The target was an M15 family metallopeptidase from Betaproteobacteria, possibly a single domain of a larger protein. Its site was a largely nonpolar surface built from strands, helices and loops, with exposed backbone available for hydrogen bonding.

Target sequence: MAARELRRQRPGFQLRVFDALRPGRVQRVLWDIVKDTPQRIYVADPARGSIHSFGMAVDLSVEDDGGRELNMGTGFDDFTELAQPQRESELQRTGRLSEAQLANRLLLRHCMSQAGFSGIATEWWHFEAADRDWVRAHMLLIE

The starting design was a helical minibinder of 63 residues, which met the site with its first and third helices.

Starting sequence: SKQETFDKATLLYASALLTAKNRKEKRRMLEEADDFAERQRKNLEDPQFKVMKRVIDFFLELL

This is the structural model for those sequences.
Amino acid sequence: MAARELRRQRPGFQLRVFDALRPGRVQRVLWDIVKDTPQRIYVADPARGSIHSFGMAVDLSVEDDGGRELNMGTGFDDFTELAQPQRESELQRTGRLSEAQLANRLLLRHCMSQAGFSGIATEWWHFEAADRDWVRAHMLLIE
Amino acid sequence: SKQETFDKATLLYASALLTAKNRKEKRRMLEEADDFAERQRKNLEDPQFKVMKRVIDFFLELL
């Protein structure tokens, strides 16, 4: 549904997945790197389980018909306010995010919503296949 | 049991993403996971299998 919708909207464009399933053991390595830093808020505690470790999250962007990533305003894993969907209206109003950059993010968001995925407020690239609390309660953590 | 059946679907999905050596093998493994999950979803109408199928279908569409 997502890739099909993208091709319908923009013939020749493709989804590009940066990250998807992240086993719990890999999540622990990431956590150990960041747990004593301010960046820990972007990395889930492995004891609770990242949605990636349940196989229910994808990090992705869009490539044009030449295989070039669309300009999203930031790169993948840019953990600044510029990357946050919740800040997009303010960022556009103040000129920090262009209309074209926002349109590219909205294209991705639209396509993913057609596949039943939902974005999150803090990372434009991150999408989840179901409510994260429900995922943690009902799906299997993959170690 | 239902839990054992769900665990198998999860392992098929995870194996496809973590162990497939190339695009063709990944497609084949995801198709196996899809067939298994679809049979269970129809029989149980269970939200776990519905969501599992959602992620499997997403990746198959990319391949």

All structures and binding outcomes described here were computed predictions, not measurements. Each round made one swap in the binder and compared the result with the template, the best design up to that point.

The first round changed valine 55 to glutamate. The valine, on the third helix, had rested against the target's Met56 and Phe117. With this swap, the modelled complex seemed far more loosely bound, and the template stood. No reliable pose emerged. A carboxylate pressed against nonpolar side chains gives up water without gaining a partner, which probably accounted for the loss.

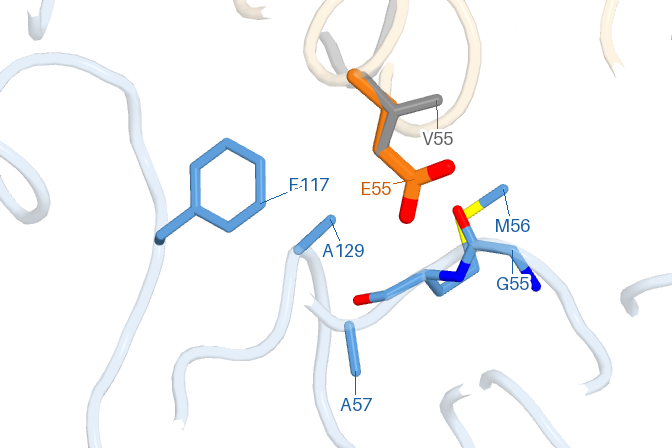
Valine 55 to glutamate, overlaid on the earlier pose near the target's Met56 and Phe117, with the old side chain gray, the new one orange and target residues blue. Throughout, dashed lines are the polar contacts of just the one model drawn; a bond that most other predictions lack is treated as absent in the text.

Round two changed arginine 54 to serine. The arginine had lain along the target's Ala115, Gly116, Phe117 and Ala129, hydrogen bonding to the backbone of Ala129. The prediction flagged a large affinity loss, and the swap was dropped. The variant could not be placed with confidence. Arginine offers both a long stem for packing and a tip that donates hydrogen bonds, and serine was presumably too short to supply either here.

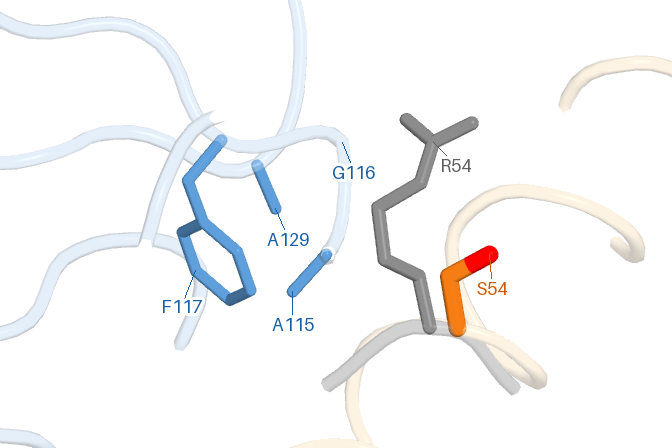
Arginine 54 to serine, overlaid on the earlier pose beside the target's Ala115, Gly116, Phe117 and Ala129.

Round three changed phenylalanine 49 to tyrosine, at a third-helix position with no lasting contact with the target. The variant gave a gain in predicted affinity and became the template. The tyrosine also stayed clear of the target, and the binder's Val51 lost its contact with the target's Ala129. The contacts did not explain the gain.

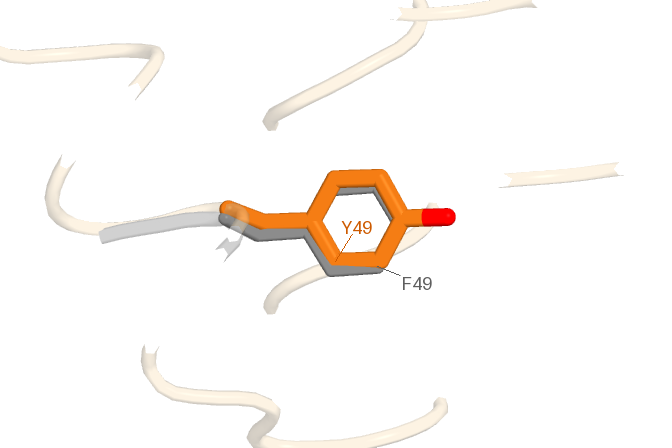
Phenylalanine 49 to tyrosine, with no target residue near enough to be drawn.

Round four changed valine 55 to tyrosine, again at the position that met the target's Met56 and Phe117. Against the template, its predicted binding was judged far worse, and valine stayed. The tyrosine kept both partners, reached the target's Gly55 and hydrogen bonded to the backbone of Ala57. Contacts shifted elsewhere, however, with the binder's Thr10 leaving the target's Leu140 and Ile142. The bulky ring may have disturbed the seating of the helices. Together with the glutamate result, this suggested a space suited to a small nonpolar group.

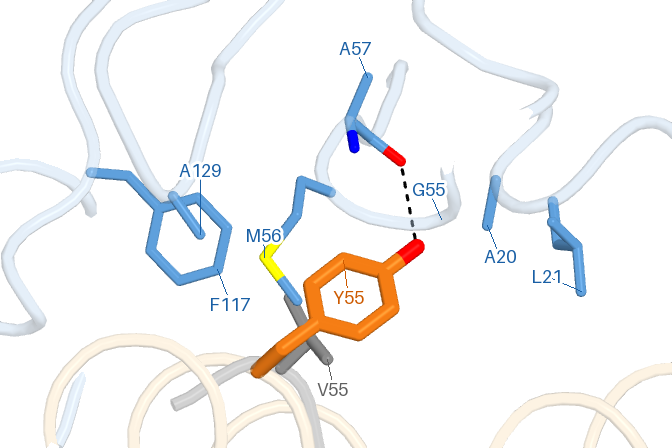
Valine 55 to tyrosine, among the target's Gly55, Met56, Ala57 and Phe117.

Round five changed phenylalanine 58 to valine. The ring, on the third helix, had filled a pocket lined by the target's Ala2, Leu15, Val17, Val58, Leu60, Met112 and Phe117. Predicted binding by the variant trailed far behind that of the template, which was retained. No dependable pose was found. Valine, though hydrophobic, probably left much of the pocket empty.

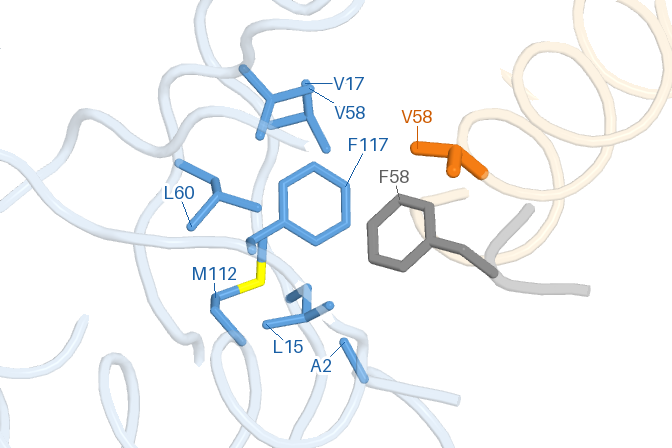
Phenylalanine 58 to valine, near the target's Leu15, Val17, Val58, Leu60, Met112 and Phe117.

Round six changed tyrosine 13 to glutamine. This first-helix tyrosine had lain against the target's Gly55 and hydrogen bonded to its backbone. In the variant, the modelled interaction was greatly weakened, so tyrosine remained. Glutamine kept the hydrogen bond but not the packing, and the binder's Phe6, Val55 and Phe59 each lost a contact. The bond alone was evidently not enough. Glycine leaves the backbone exposed, and a flat ring may cover it particularly well.

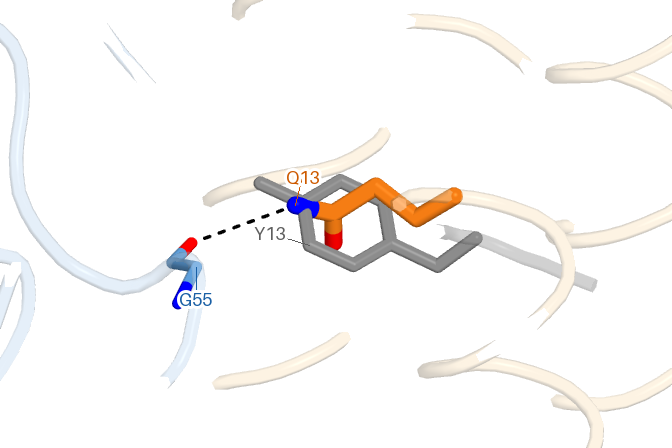
Tyrosine 13 to glutamine, beside the target's Gly55.

Round seven changed phenylalanine 58 to glycine, removing the ring from the target's pocket around Leu15, Val17 and Met112. With this swap, the computed complex seemed much more loosely bound, and the template was unchanged. The variant had no trustworthy pose. Glycine would have left the pocket vacant, and its flexibility may also have loosened the helix.

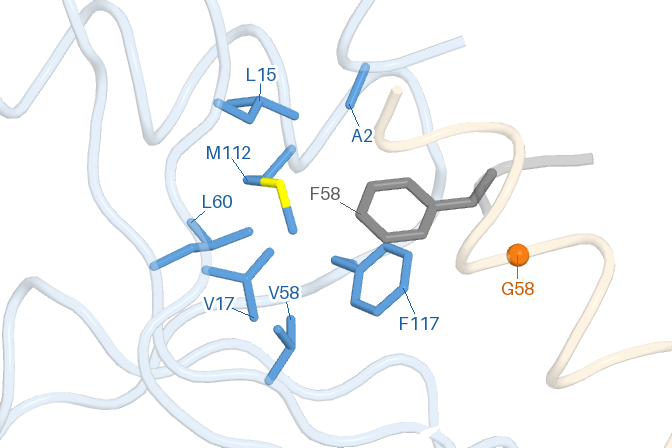
Phenylalanine 58 to glycine, near the target's Leu15, Val17, Met112 and Phe117.

Round eight changed phenylalanine 59 to leucine. This neighboring ring had touched the target's Ala20 and Val58. The prediction flagged little or no change in affinity, and the swap was not adopted. Leucine made no persistent contact with the target, and the binder's Gln48 lost its hydrogen bond to the backbone of the target's His138. The ring's direct contacts therefore appeared dispensable, at least with leucine in its place.

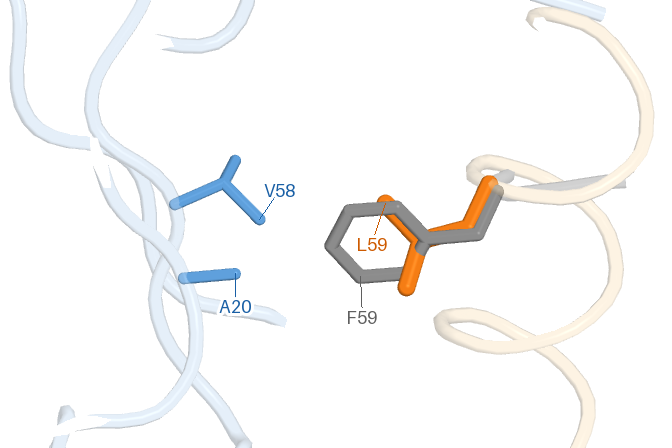
Phenylalanine 59 to leucine, near the target's Ala20 and Val58.

Round nine changed aspartate 7 to glutamine. In the template, this first-helix aspartate had sat against the target's Leu140. The variant showed a gain in predicted affinity and was carried forward. Glutamine itself held no steady contact, but its surroundings rearranged. The binder's Gln3 hydrogen bonded to the backbone of the target's His138, while Phe6 reached the target's Trp134 and Val51 its Met56. The binder's Thr10 and Gln48 lost contacts. Removing a charge from beside a nonpolar residue may have helped the helix settle.

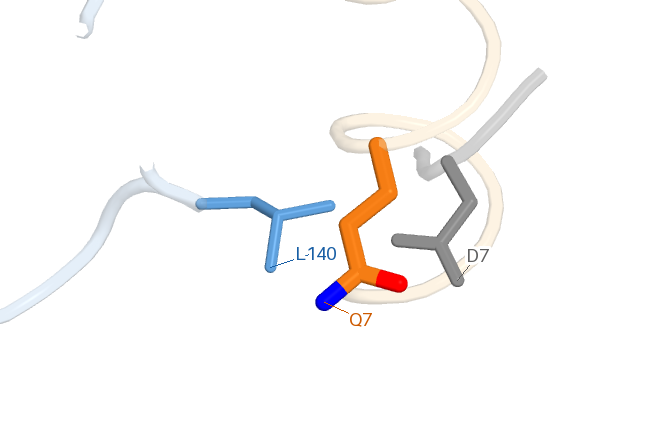
Aspartate 7 to glutamine, beside the target's Leu140.

Round ten changed glutamate 61 to aspartate. Near the end of the third helix, the glutamate had touched the target's Met1, hydrogen bonded to the backbone of Met1, Ala2 and Ala3, and formed a salt bridge with Arg4. Compared with the template, predicted binding was judged equivalent, and glutamate stayed. Aspartate retained the salt bridge and the bond to Met1 but lost the other bonds. A carboxylate suits the free backbone amides and positive character at the start of a helix, and keeping the charge seemed to matter more than keeping every bond.

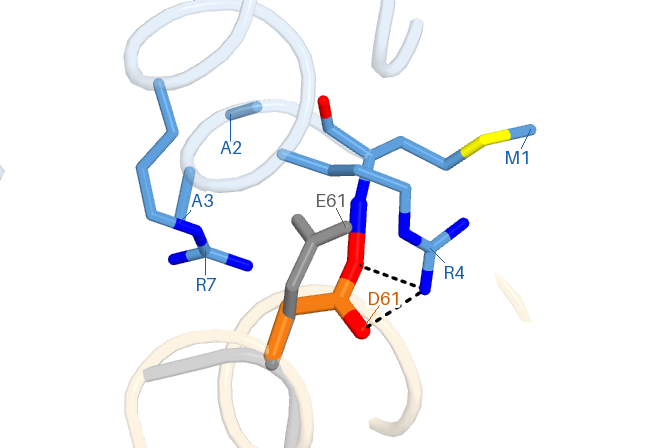
Glutamate 61 to aspartate, beside the target's Met1, Ala2, Ala3 and Arg4.

Round eleven changed phenylalanine 6 to tyrosine. The first-helix ring had leaned on the target's Trp134 and Met139. Predicted binding by the variant fell far short of the template's, and the swap was set aside. Tyrosine kept Met139 but exchanged Trp134 for Leu140. The binder's Gln3 and Arg54 lost backbone hydrogen bonds to the target's His138 and Ala115, respectively, although Gln48 regained its own. The added hydroxyl may have fitted poorly in this nonpolar patch and displaced the ring.

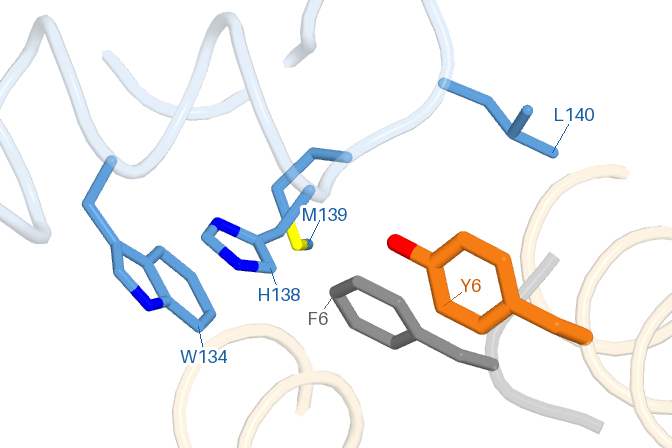
Phenylalanine 6 to tyrosine, among the target's Trp134, His138, Met139 and Leu140.

Round twelve changed tyrosine 13 to lysine, replacing the ring that covered and hydrogen bonded to the target's Gly55. In this variant, the computed interaction was much weaker, and the template held. Lysine made no stable contact, and the binder's Phe6 came away from the target's Trp134. As with glutamine, a flexible polar chain seemed a poor substitute for the aromatic surface.

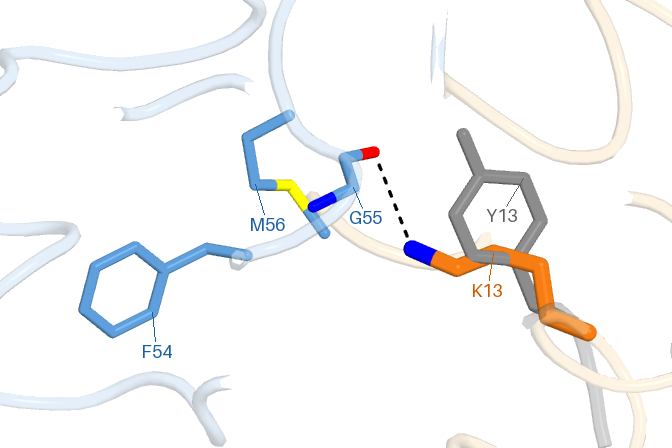
Tyrosine 13 to lysine, near the target's Phe54, Gly55 and Met56.

Round thirteen changed phenylalanine 59 to valine, at the position facing the target's Ala20 and Val58. With this swap, the modelled complex seemed far more loosely bound, and phenylalanine was kept. Valine had no lasting target contact, but neither had leucine, so that loss could not explain the difference. Valine is smaller and, being branched next to the backbone, less suited to a helix. It may have supported the binder's own structure less well.

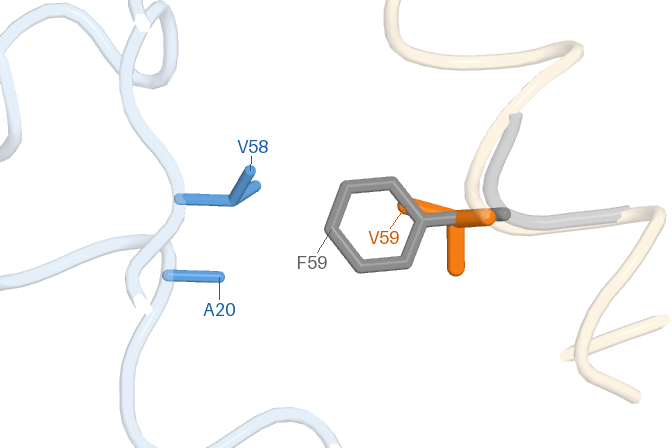
Phenylalanine 59 to valine, near the target's Ala20 and Val58.

Round fourteen changed phenylalanine 58 to alanine, putting a methyl group where the ring had met the target's Leu15, Val17, Met112 and their neighbors. The prediction flagged a large affinity loss, and the template stood. Again no convincing pose emerged. Because alanine favors helices, the unfilled pocket was a likelier common cause of the losses at this position than helix instability.

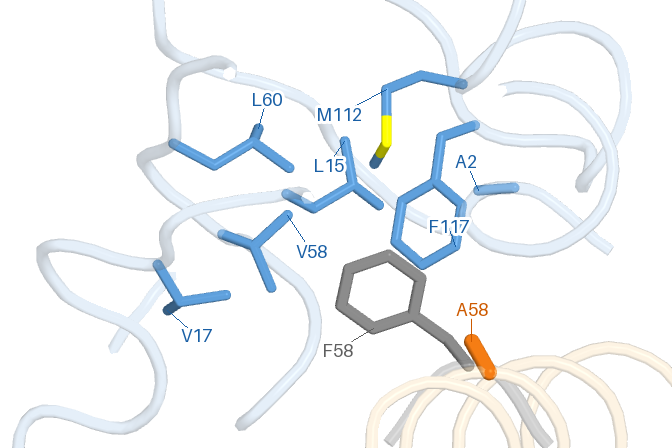
Phenylalanine 58 to alanine, overlaid on the earlier pose near the target's Leu15, Val17, Met112 and Phe117.

Round fifteen changed glutamate 61 to lysine. The glutamate had engaged the target's backbone from Met1 to Ala3 and paired with its Arg4. The variant showed a loss of predicted affinity and was discarded. Lysine made none of these bonds and brought a positive charge close to Arg4. Both the missing bonds and the repulsion probably contributed.

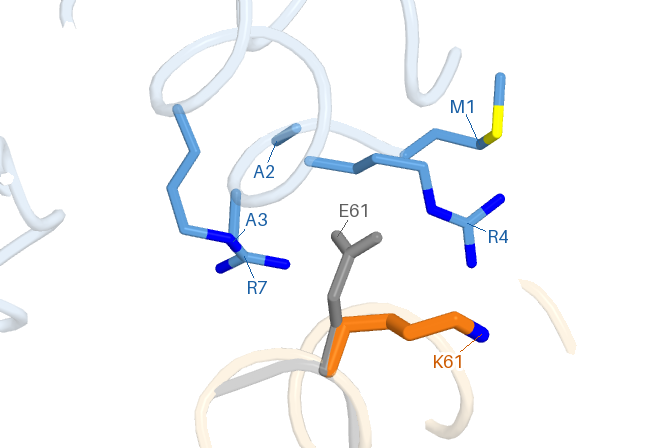
Glutamate 61 to lysine, near the target's Met1, Ala2, Ala3, Arg4 and Arg7.

Round sixteen changed alanine 14 to isoleucine. The alanine, on the first helix, had touched the target's Ile142. Set against the template, predicted binding was judged worse, so alanine remained. Isoleucine kept that contact and added the target's Leu21, but the binder's Leu18 lost touch with the target's Pro23. The larger side chain may have propped the helix away from the surface.

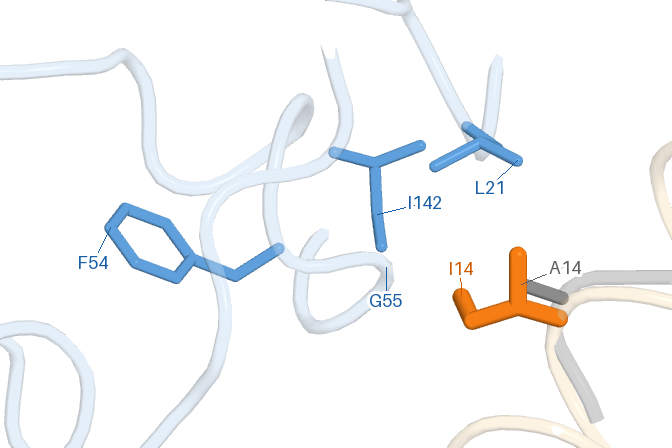
Alanine 14 to isoleucine, near the target's Leu21, Phe54, Gly55 and Ile142.

Round seventeen changed threonine 10 to glutamine. This first-helix threonine had only grazed the target's Phe54, Met139 and Ile142. Predicted binding by the variant surpassed that of the template, which it replaced. Glutamine hydrogen bonded to the backbone of the target's Phe54 and Leu140 and nestled against Met139, Leu140 and Ile142. The binder's Phe6 also gained the target's His138, and Leu11 its Leu140. The longer side chain apparently spanned a gap, and its amide, able both to donate and to accept hydrogen bonds, could link separate target loops.

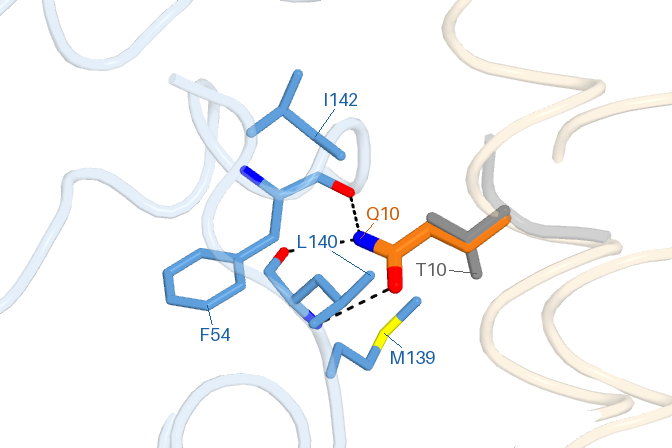
Threonine 10 to glutamine, among the target's Phe54, Met139, Leu140 and Ile142.

Round eighteen changed glutamate 61 to isoleucine. In the new template, the glutamate still touched the target's Met1 and bonded to the backbone from Met1 to Ala3, though without the salt bridge. In the variant, the modelled interaction was weakened, and glutamate was retained. Isoleucine merely rested against the target's Arg4. Since aspartate had been tolerated and lysine had not, the position seemed to call for an acidic hydrogen-bond acceptor.

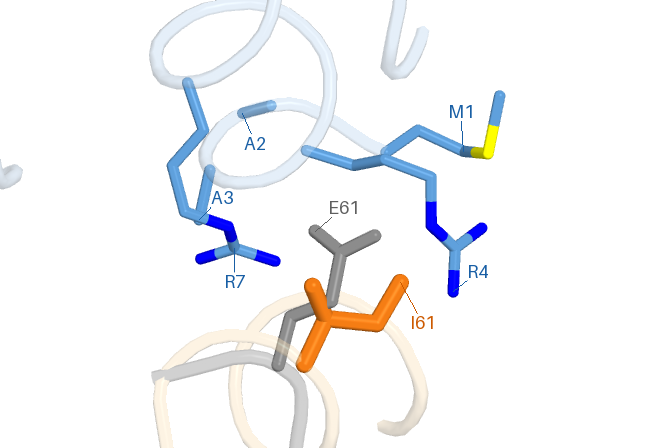
Glutamate 61 to isoleucine, near the target's Met1, Ala2, Ala3 and Arg4.

Round nineteen changed glutamine 7 to tyrosine. By then the glutamine lay against the target's Leu140. With this swap, the computed complex seemed about as tightly bound, and the template was kept. Tyrosine touched the target's Met139 as well as Leu140, while the binder's Gln48 lost contact with the target's Trp134. The position appeared to accept quite different neutral side chains, with no net reward for the added bulk.

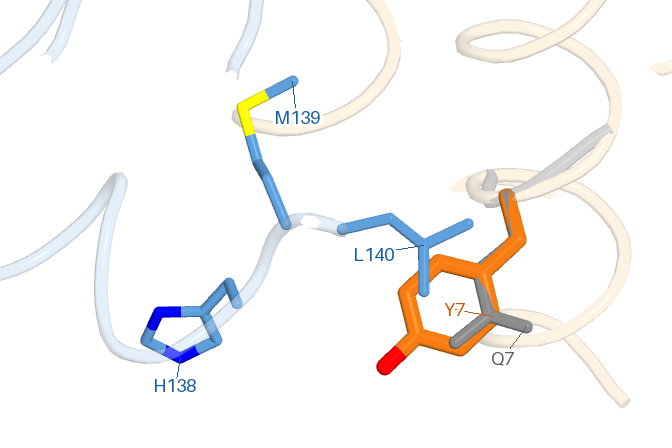
Glutamine 7 to tyrosine, beside the target's His138, Met139 and Leu140.

The best design overall was the template from round seventeen, which combined phenylalanine 49 to tyrosine, aspartate 7 to glutamine and threonine 10 to glutamine. Its predicted binding was far better than that of the starting design, and its interface was modelled with confidence.

Final sequence: SKQETFQKAQLLYASALLTAKNRKEKRRMLEEADDFAERQRKNLEDPQYKVMKRVIDFFLELL

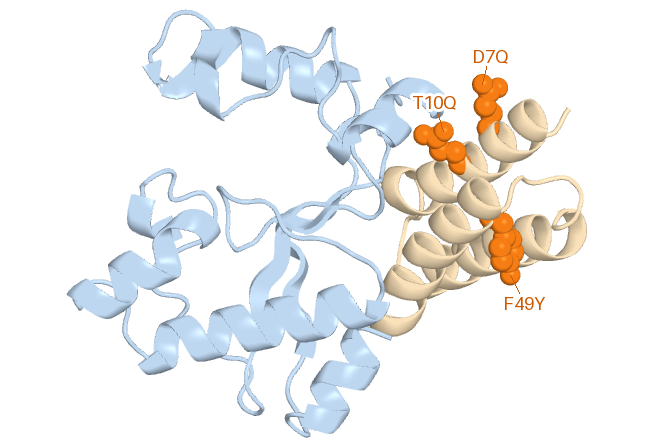
The whole final complex, with the target pale blue, the binder pale orange and the side chains that differ from the start shown as orange spheres.

On the binder's third helix, the predictions favored a large hydrophobic ring at position 58 to fill the target's pocket, a compact nonpolar residue at 55, and arginine at 54 to reach the backbone of the target's Ala115, Gly116 and Ala129. They favored an acid at 61, facing the start of the target chain, and phenylalanine or leucine at 59. Tyrosine was preferred at 49, for reasons the contacts did not reveal.

On the first helix, they favored phenylalanine at 6, a neutral residue at 7, glutamine at 10 for its backbone hydrogen bonds, tyrosine at 13 over the target's Gly55, and a small side chain at 14. They counted against shrinking the binder's Phe58 or Arg54, putting valine at 59, adding charge or bulk at 55, adding a hydroxyl at 6 or bulk at 14, and giving up the ring at 13 or the acid at 61.